Mutating a minibinder against a bacterial YlxR domain-containing protein

The target, a YlxR domain-containing protein: MALPNWYRRCIGCGEGRDKRKMLRIVKNKGQAPELDLQQKKPGRGAYVCPNSQCVMLARKKRGLERSFRCSVDDQIYEKLIQQVSAVENRKS

The starting binder, a helical design of 81 residues: GEEEEEENYRALLRLRRENPEEFRRQERIFQAVSDYFDTGGDEEIIANLSPEERRIFEENARSYRRYLREEAEEELRELLQ

A model of the two together, with the target as the first chain:
Amino acid sequence: MALPNWYRRCIGCGEGRDKRKMLRIVKNKGQAPELDLQQKKPGRGAYVCPNSQCVMLARKKRGLERSFRCSVDDQIYEKLIQQVSAVENRKS
Amino acid sequence: GEEEEEENYRALLRLRRENPEEFRRQERIFQAVSDYFDTGGDEEIIANLSPEERRIFEENARSYRRYLREEAEEELRELLQ
């Protein structure tokens, strides 16, 4: 039994979704995690639904730390929050 | 293709409901597949897989490699149009 190739688990809500509809954070050895908006950067990926609720859950659960198995500076969570807040404000 | 992926997704939802521990195990191994290819083949990602986990990894890796190839072919087609 195989998961669909598009399947990624959200590090916030824990639901599986299409990776192309999610925000990707990429981690390479010796580098801080970074937001990968085009999903083309090499490295280990973590995914989160592009909404404030899931980003806040990911921060609360230390989702990036768990996914990357390392300490993670809070600055990346702040960038995620800013990214989804800008999108949500434009929808209104 | 899409029919196979939809059937796999329904089976996944049943597995998650019926055996959440096994679902999490399958999910971890699939994450290892995607990480392995996304890092260009970092062997540390698969170093600690058991023989059974390695078999599951290998099965998923074949599908994932084909998926990546199809994605690359589609991008090339779009560039050449």

The site combines the target's N-terminal stretch, Met1 to Tyr7, rich in nonpolar and aromatic side chains, with a basic surface that includes Arg8, Arg9, Arg24, Lys29 and Arg44. All structures and outcomes here are computed predictions, untested by experiment. Each variant mutates the parent sequence, meaning the best binder so far.

What does p.Phe30His do in helix 2, where phenylalanine rests against target Leu3 and Asn5? Computed binding goes up, and the mutation is kept. Histidine retains those contacts, reaches target Tyr7, and hydrogen-bonds to the Tyr7 backbone and to Arg8. A ring with polar nitrogens probably suits this partly polar spot better than a pure hydrocarbon.

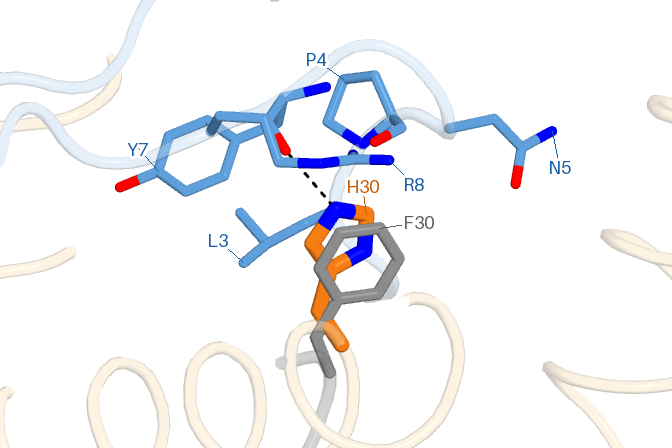
The p.Phe30His site is shown with the old side chain gray, the new one orange, and target Leu3, Pro4, Asn5, Tyr7 and Arg8 blue. Only one of the repeated predictions is pictured each time, with dashes for its possible hydrogen bonds; the discussion ignores those that don't recur across predictions.

What about p.Tyr9Phe in helix 1, where tyrosine grazes target Gly16 and Arg17 in the parent's model? Predicted affinity holds level, so tyrosine stays. Phenylalanine lies against target Trp6 and Tyr7, as tyrosine does in the starting model, suggesting that the hydroxyl matters little.

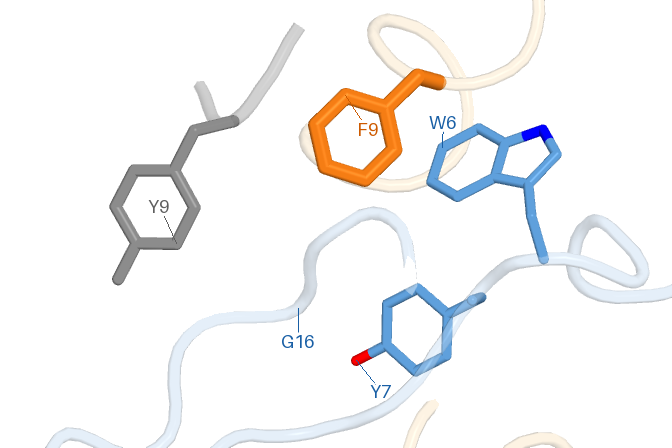
The p.Tyr9Phe site appears with target Trp6, Tyr7 and Gly16, the old binder overlaid on the new pose.

How do p.Glu5Lys, p.Leu12Ala and p.Arg16Lys fare together in helix 1? In the parent, Glu5 has no stable contact, Leu12 leans on target Leu3 and Tyr7, and Arg16 sits near the similarly charged target Arg9. Predicted affinity rises, and all three carry forward. Lys5 meets target Trp6 but approaches positive Arg20, Ala12 skims target Leu3 and Pro4, and Lys16 brushes target Gly14. Less repulsion from Arg9 may help, though no single mutation can be credited.

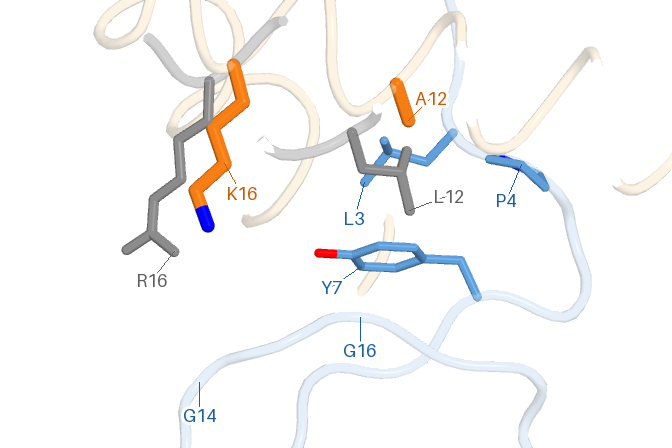
The p.Leu12Ala and p.Arg16Lys sites appear with target Leu3, Pro4, Tyr7, Gly14 and Gly16.

What follows p.Tyr67Gln in helix 4, replacing a ring that lies against target Asn5? Computed binding goes up, giving a new parent sequence. Glutamine keeps that contact and hydrogen-bonds to the Asn5 backbone, which its flexible amide probably reaches more easily. Contacts elsewhere shift too: binder Lys5, for example, leaves target Trp6 and Arg20 for Pro4.

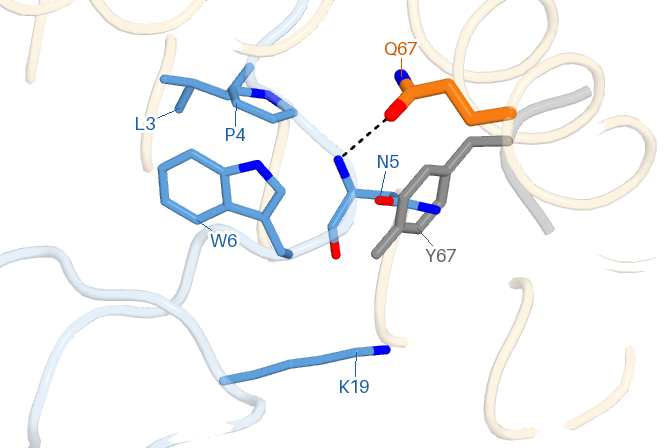
Target Leu3, Pro4, Asn5, Trp6 and Lys19 are drawn around p.Tyr67Gln.

What is the effect of p.Asp38Pro in helix 2, where aspartate forms a salt bridge with target Arg24 and a backbone hydrogen bond with Gly43? Predicted affinity falls sharply, and aspartate stays. Proline preserves the backbone bond but loses the salt bridge. The missing charge is a likely cause, and proline may also strain the helix.

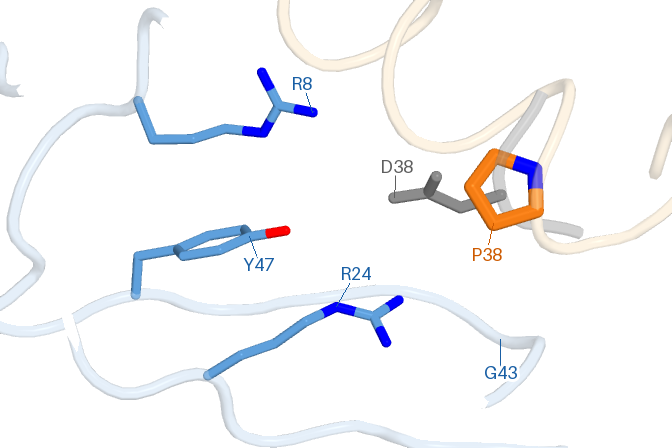
The p.Asp38Pro site appears with target Arg8, Arg24, Gly43 and Tyr47.

What comes of combining p.Gln26Phe in helix 2 with p.Ser63Leu and p.Glu71Thr in helix 4? Gln26 hydrogen-bonds to the target's Met1 backbone, Ser63 grazes target Ala2, and Glu71 hydrogen-bonds to target Asn5. Computed binding is essentially unchanged, and none is kept. Phe26 rests on Met1, Leu63 only brushes Ala2, and Thr71 has no lasting contact. Added nonpolar contact may offset the lost hydrogen bonds.

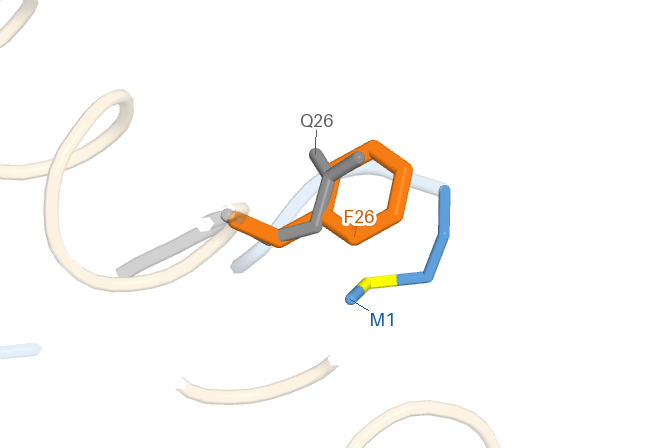
Target Met1 is drawn beside p.Gln26Phe.

How does p.Glu27His fare in helix 2, where glutamate hydrogen-bonds to target Tyr7 and lies against it and Arg9? Computed binding goes down, so glutamate remains. Histidine touches both residues but loses the hydrogen bond, and binder Lys16 loses a salt bridge to target Glu15. A carboxylate probably makes the better acceptor here, especially beside an arginine.

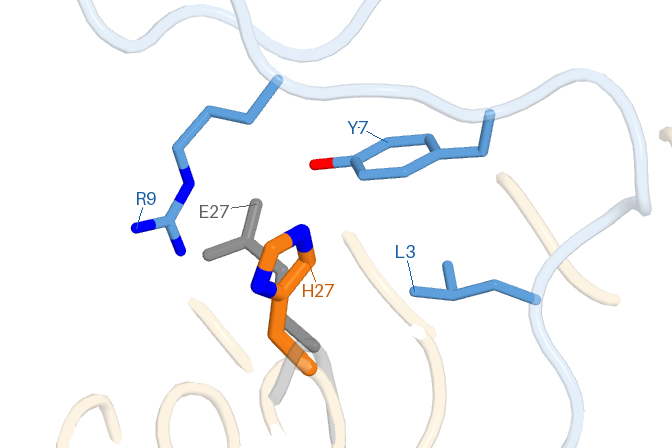
The p.Glu27His site appears with target Leu3, Tyr7 and Arg9.

What does p.Gln26Leu do alone, removing the amide bonded to the target's Met1 backbone? Predicted affinity hardly moves, and the parent sequence stands. Leucine settles against target Met1 and Leu3, while binder Asn60 also loses its hydrogen bond to Met1. Polar and nonpolar contacts again seem to trade evenly.

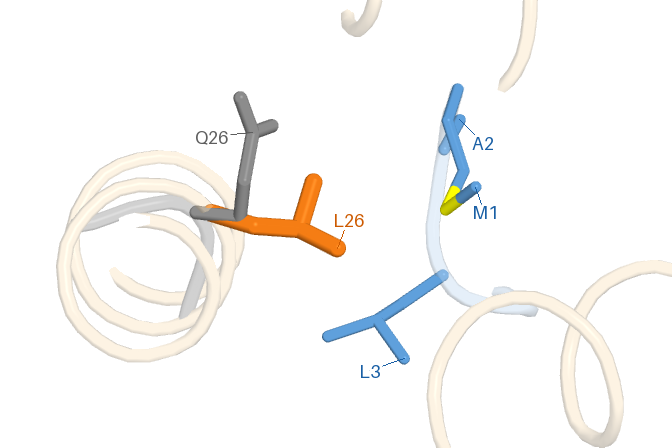
Target Met1, Ala2 and Leu3 are drawn around p.Gln26Leu.

What about p.Asn8Leu in helix 1, where asparagine only skims target Ala2 and Pro4? Predicted affinity rises, and leucine joins the parent sequence. It fits against target Ala2, Leu3 and Pro4, probably covering this nonpolar stretch better than an amide can. Elsewhere, binder Asp38 gains a salt bridge to target Arg8, and binder Gln67 a hydrogen bond to the target's Leu3 backbone.

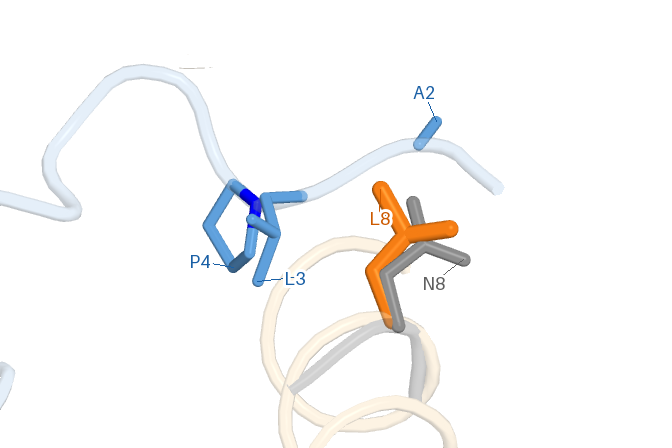
The p.Asn8Leu site appears with target Ala2, Leu3 and Pro4.

What follows p.Ile45Phe in helix 3, where isoleucine rests against target Arg44? Computed binding stays level, and isoleucine is retained. The ring meets the same arginine, so its extra bulk apparently adds little.

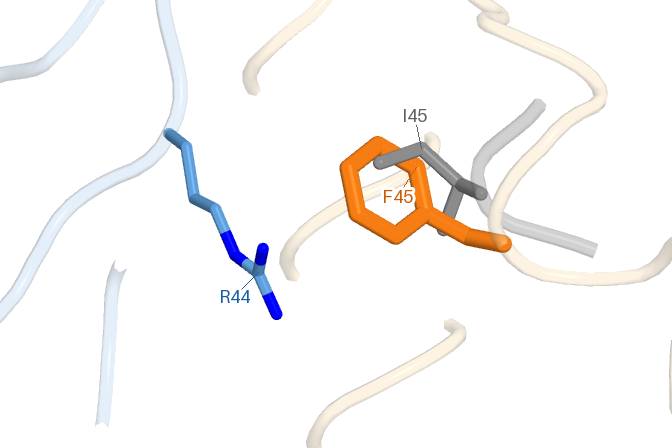
Target Arg44 is drawn beside p.Ile45Phe.

How does p.Ala11Ile fare in helix 1, where alanine just reaches target Met1? Predicted affinity is about the same, so alanine stays. Isoleucine likewise only grazes Met1, seemingly finding little more surface to cover, while binder Asp35 loses its packing against target Arg44.

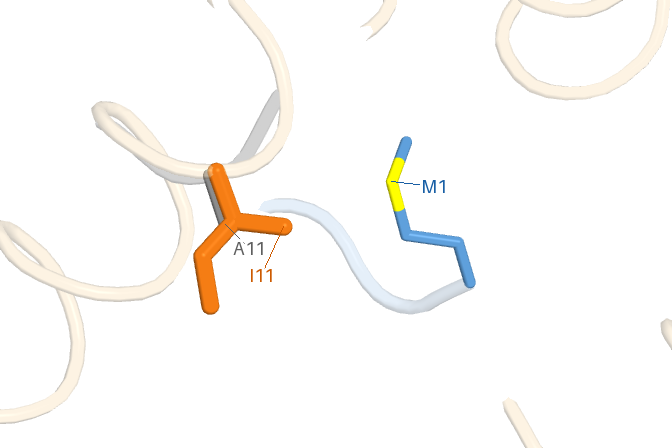
The p.Ala11Ile site appears with target Met1.

And p.Ala11Leu, at that same light contact with target Met1? Computed binding holds steady, and the variant is set aside. The contact remains faint, suggesting that side-chain branching is not the limit.

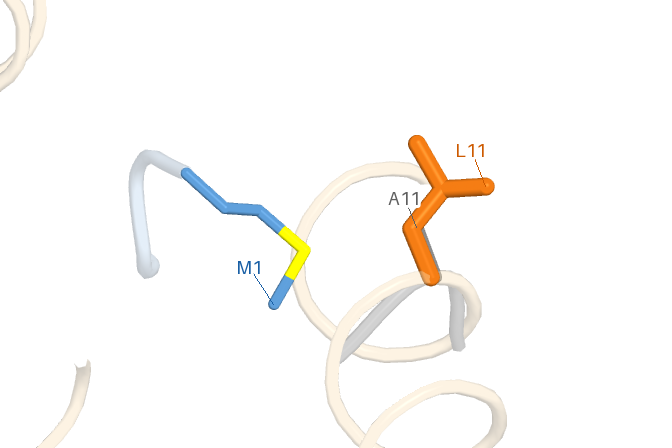
Target Met1 is drawn beside p.Ala11Leu.

What does p.Phe23Leu do in helix 2, where the ring brushes target Tyr7? There is little change in predicted affinity, and phenylalanine stays. Leucine touches Tyr7 just as lightly. New hydrogen bonds elsewhere, to the target backbone at Pro4 and Gly45, may balance reduced helix 1 packing and the loss of binder Asp38's bridge to target Arg8.

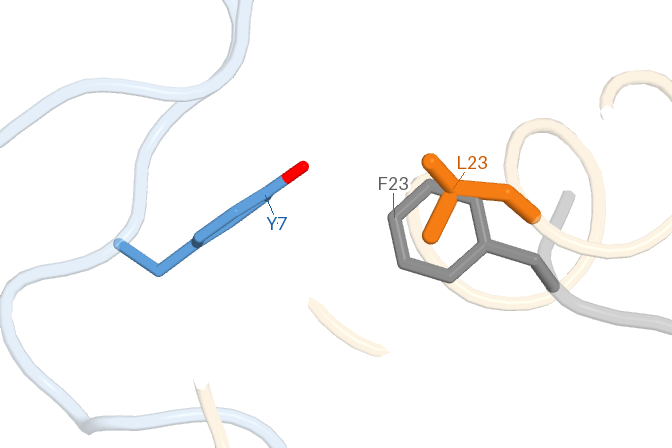
The p.Phe23Leu site appears with target Tyr7.

What comes of p.Glu71Asn, where glutamate hydrogen-bonds to target Asn5? Computed binding is much the same, leaving the parent sequence in place. The shorter asparagine scarcely reaches Asn5, so that bond probably contributes little.

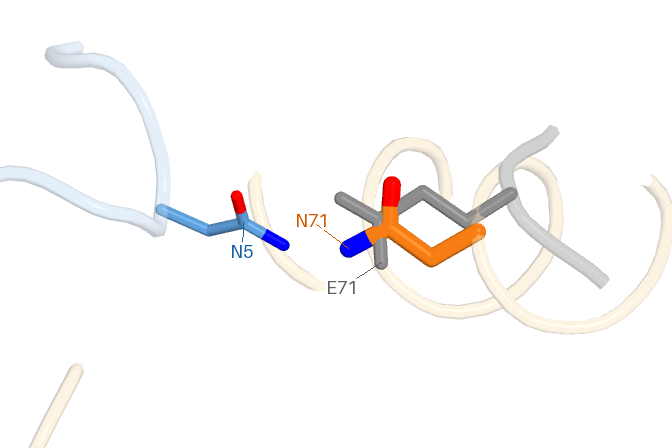
Target Asn5 is drawn beside p.Glu71Asn.

What if p.Ala11Gly removes the methyl group that skims target Met1? Predicted affinity stays level, and alanine remains. Glycine still brushes Met1, and the similar results with larger side chains suggest a peripheral position.

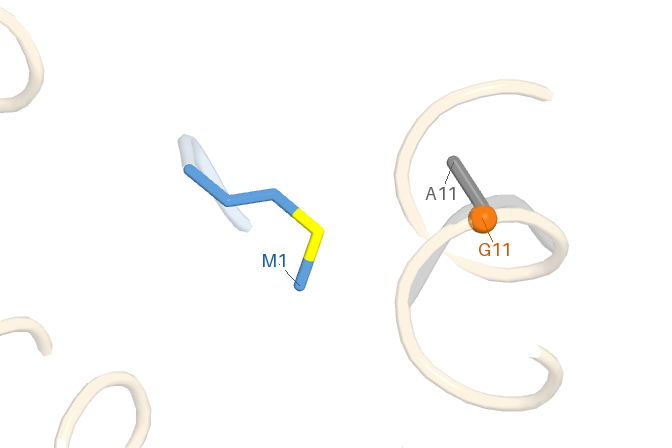
The p.Ala11Gly site appears with target Met1.

How does p.Glu44Ala fare in helix 3, where glutamate forms a salt bridge with target Lys29? Computed binding hardly shifts, and the mutation is not kept. Alanine makes no stable contact. The bridge appears dispensable, perhaps because water competes for both charges.

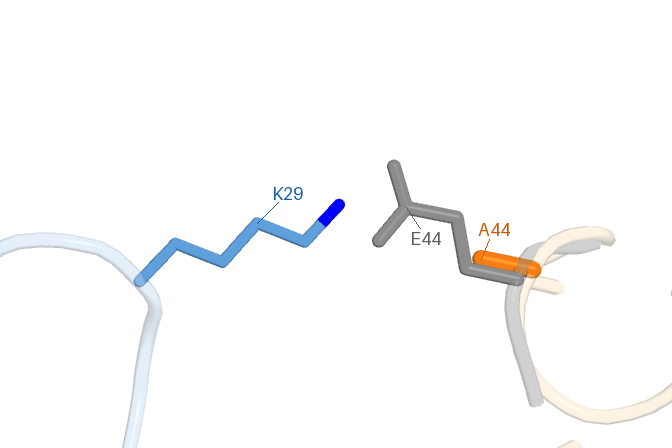
Target Lys29 is drawn beside p.Glu44Ala.

What do p.Leu15Glu, p.Glu44Pro and p.Glu71Arg do together? Leu15, in helix 1, leans on target Met1, Glu44 pairs with target Lys29, and Glu71 hydrogen-bonds to target Asn5. Predicted affinity falls, and the variant is dropped. Glu15 still meets Met1, but Pro44 and Arg71 have no lasting contacts, and binder Ile45 comes away from target Arg44. Since the contacts at 44 and 71 were separately dispensable, a charge beside methionine or a proline in helix 3 is a plausible cause, though neither is isolated.

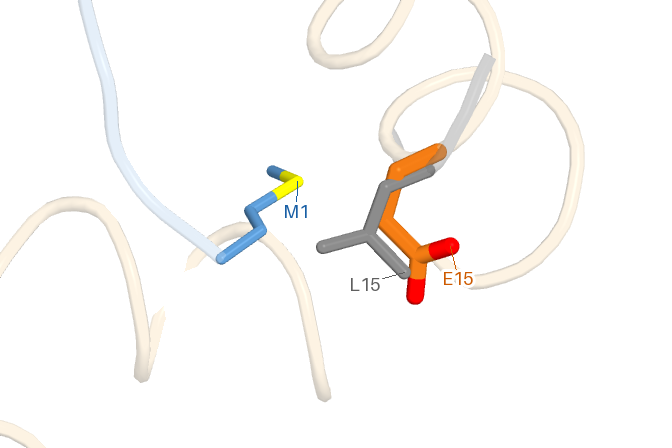
The p.Leu15Glu site appears with target Met1.

The best design overall carries p.Glu5Lys, p.Asn8Leu, p.Leu12Ala, p.Arg16Lys, p.Phe30His and p.Tyr67Gln. Its computed binding is far above the starting design's, and its interface is predicted with confidence.

Its sequence is: GEEEKEELYRAALRLKRENPEEFRRQERIHQAVSDYFDTGGDEEIIANLSPEERRIFEENARSYRRQLREEAEEELRELLQ

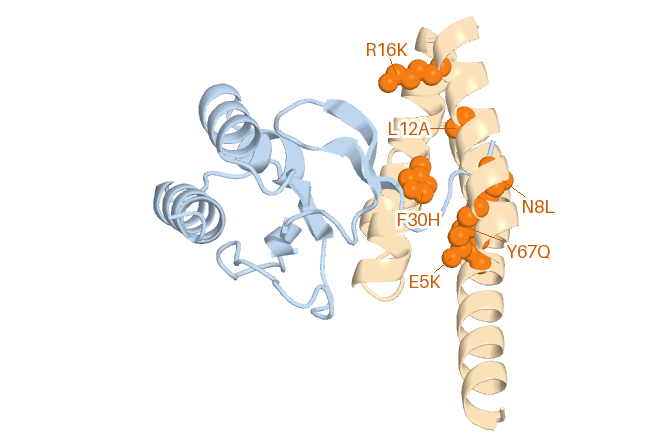
The final complex is shown with the target pale blue, the binder pale orange, and side chains that differ from the start as orange spheres.

For the target's N-terminal stretch, the predictions favor nonpolar cover combined with hydrogen bonds to the backbone. That means leucine at binder position 8, an aromatic ring at 9, and polar side chains such as histidine at 30 and glutamine at 67. Binder Lys5, Ala12 and Lys16 are supported only as a group. On the basic surface, the predictions favor aspartate at 38, facing target Arg8 and Arg24, and glutamate at 27, beside target Tyr7 and Arg9.

Binder positions 11, 23, 26 and 45 tolerate the substitutions tried without predicted gain, as do 44 with alanine and 71 with asparagine. The predictions argue against proline at 38, histidine at 27, and the combination of glutamate at 15, proline at 44 and arginine at 71.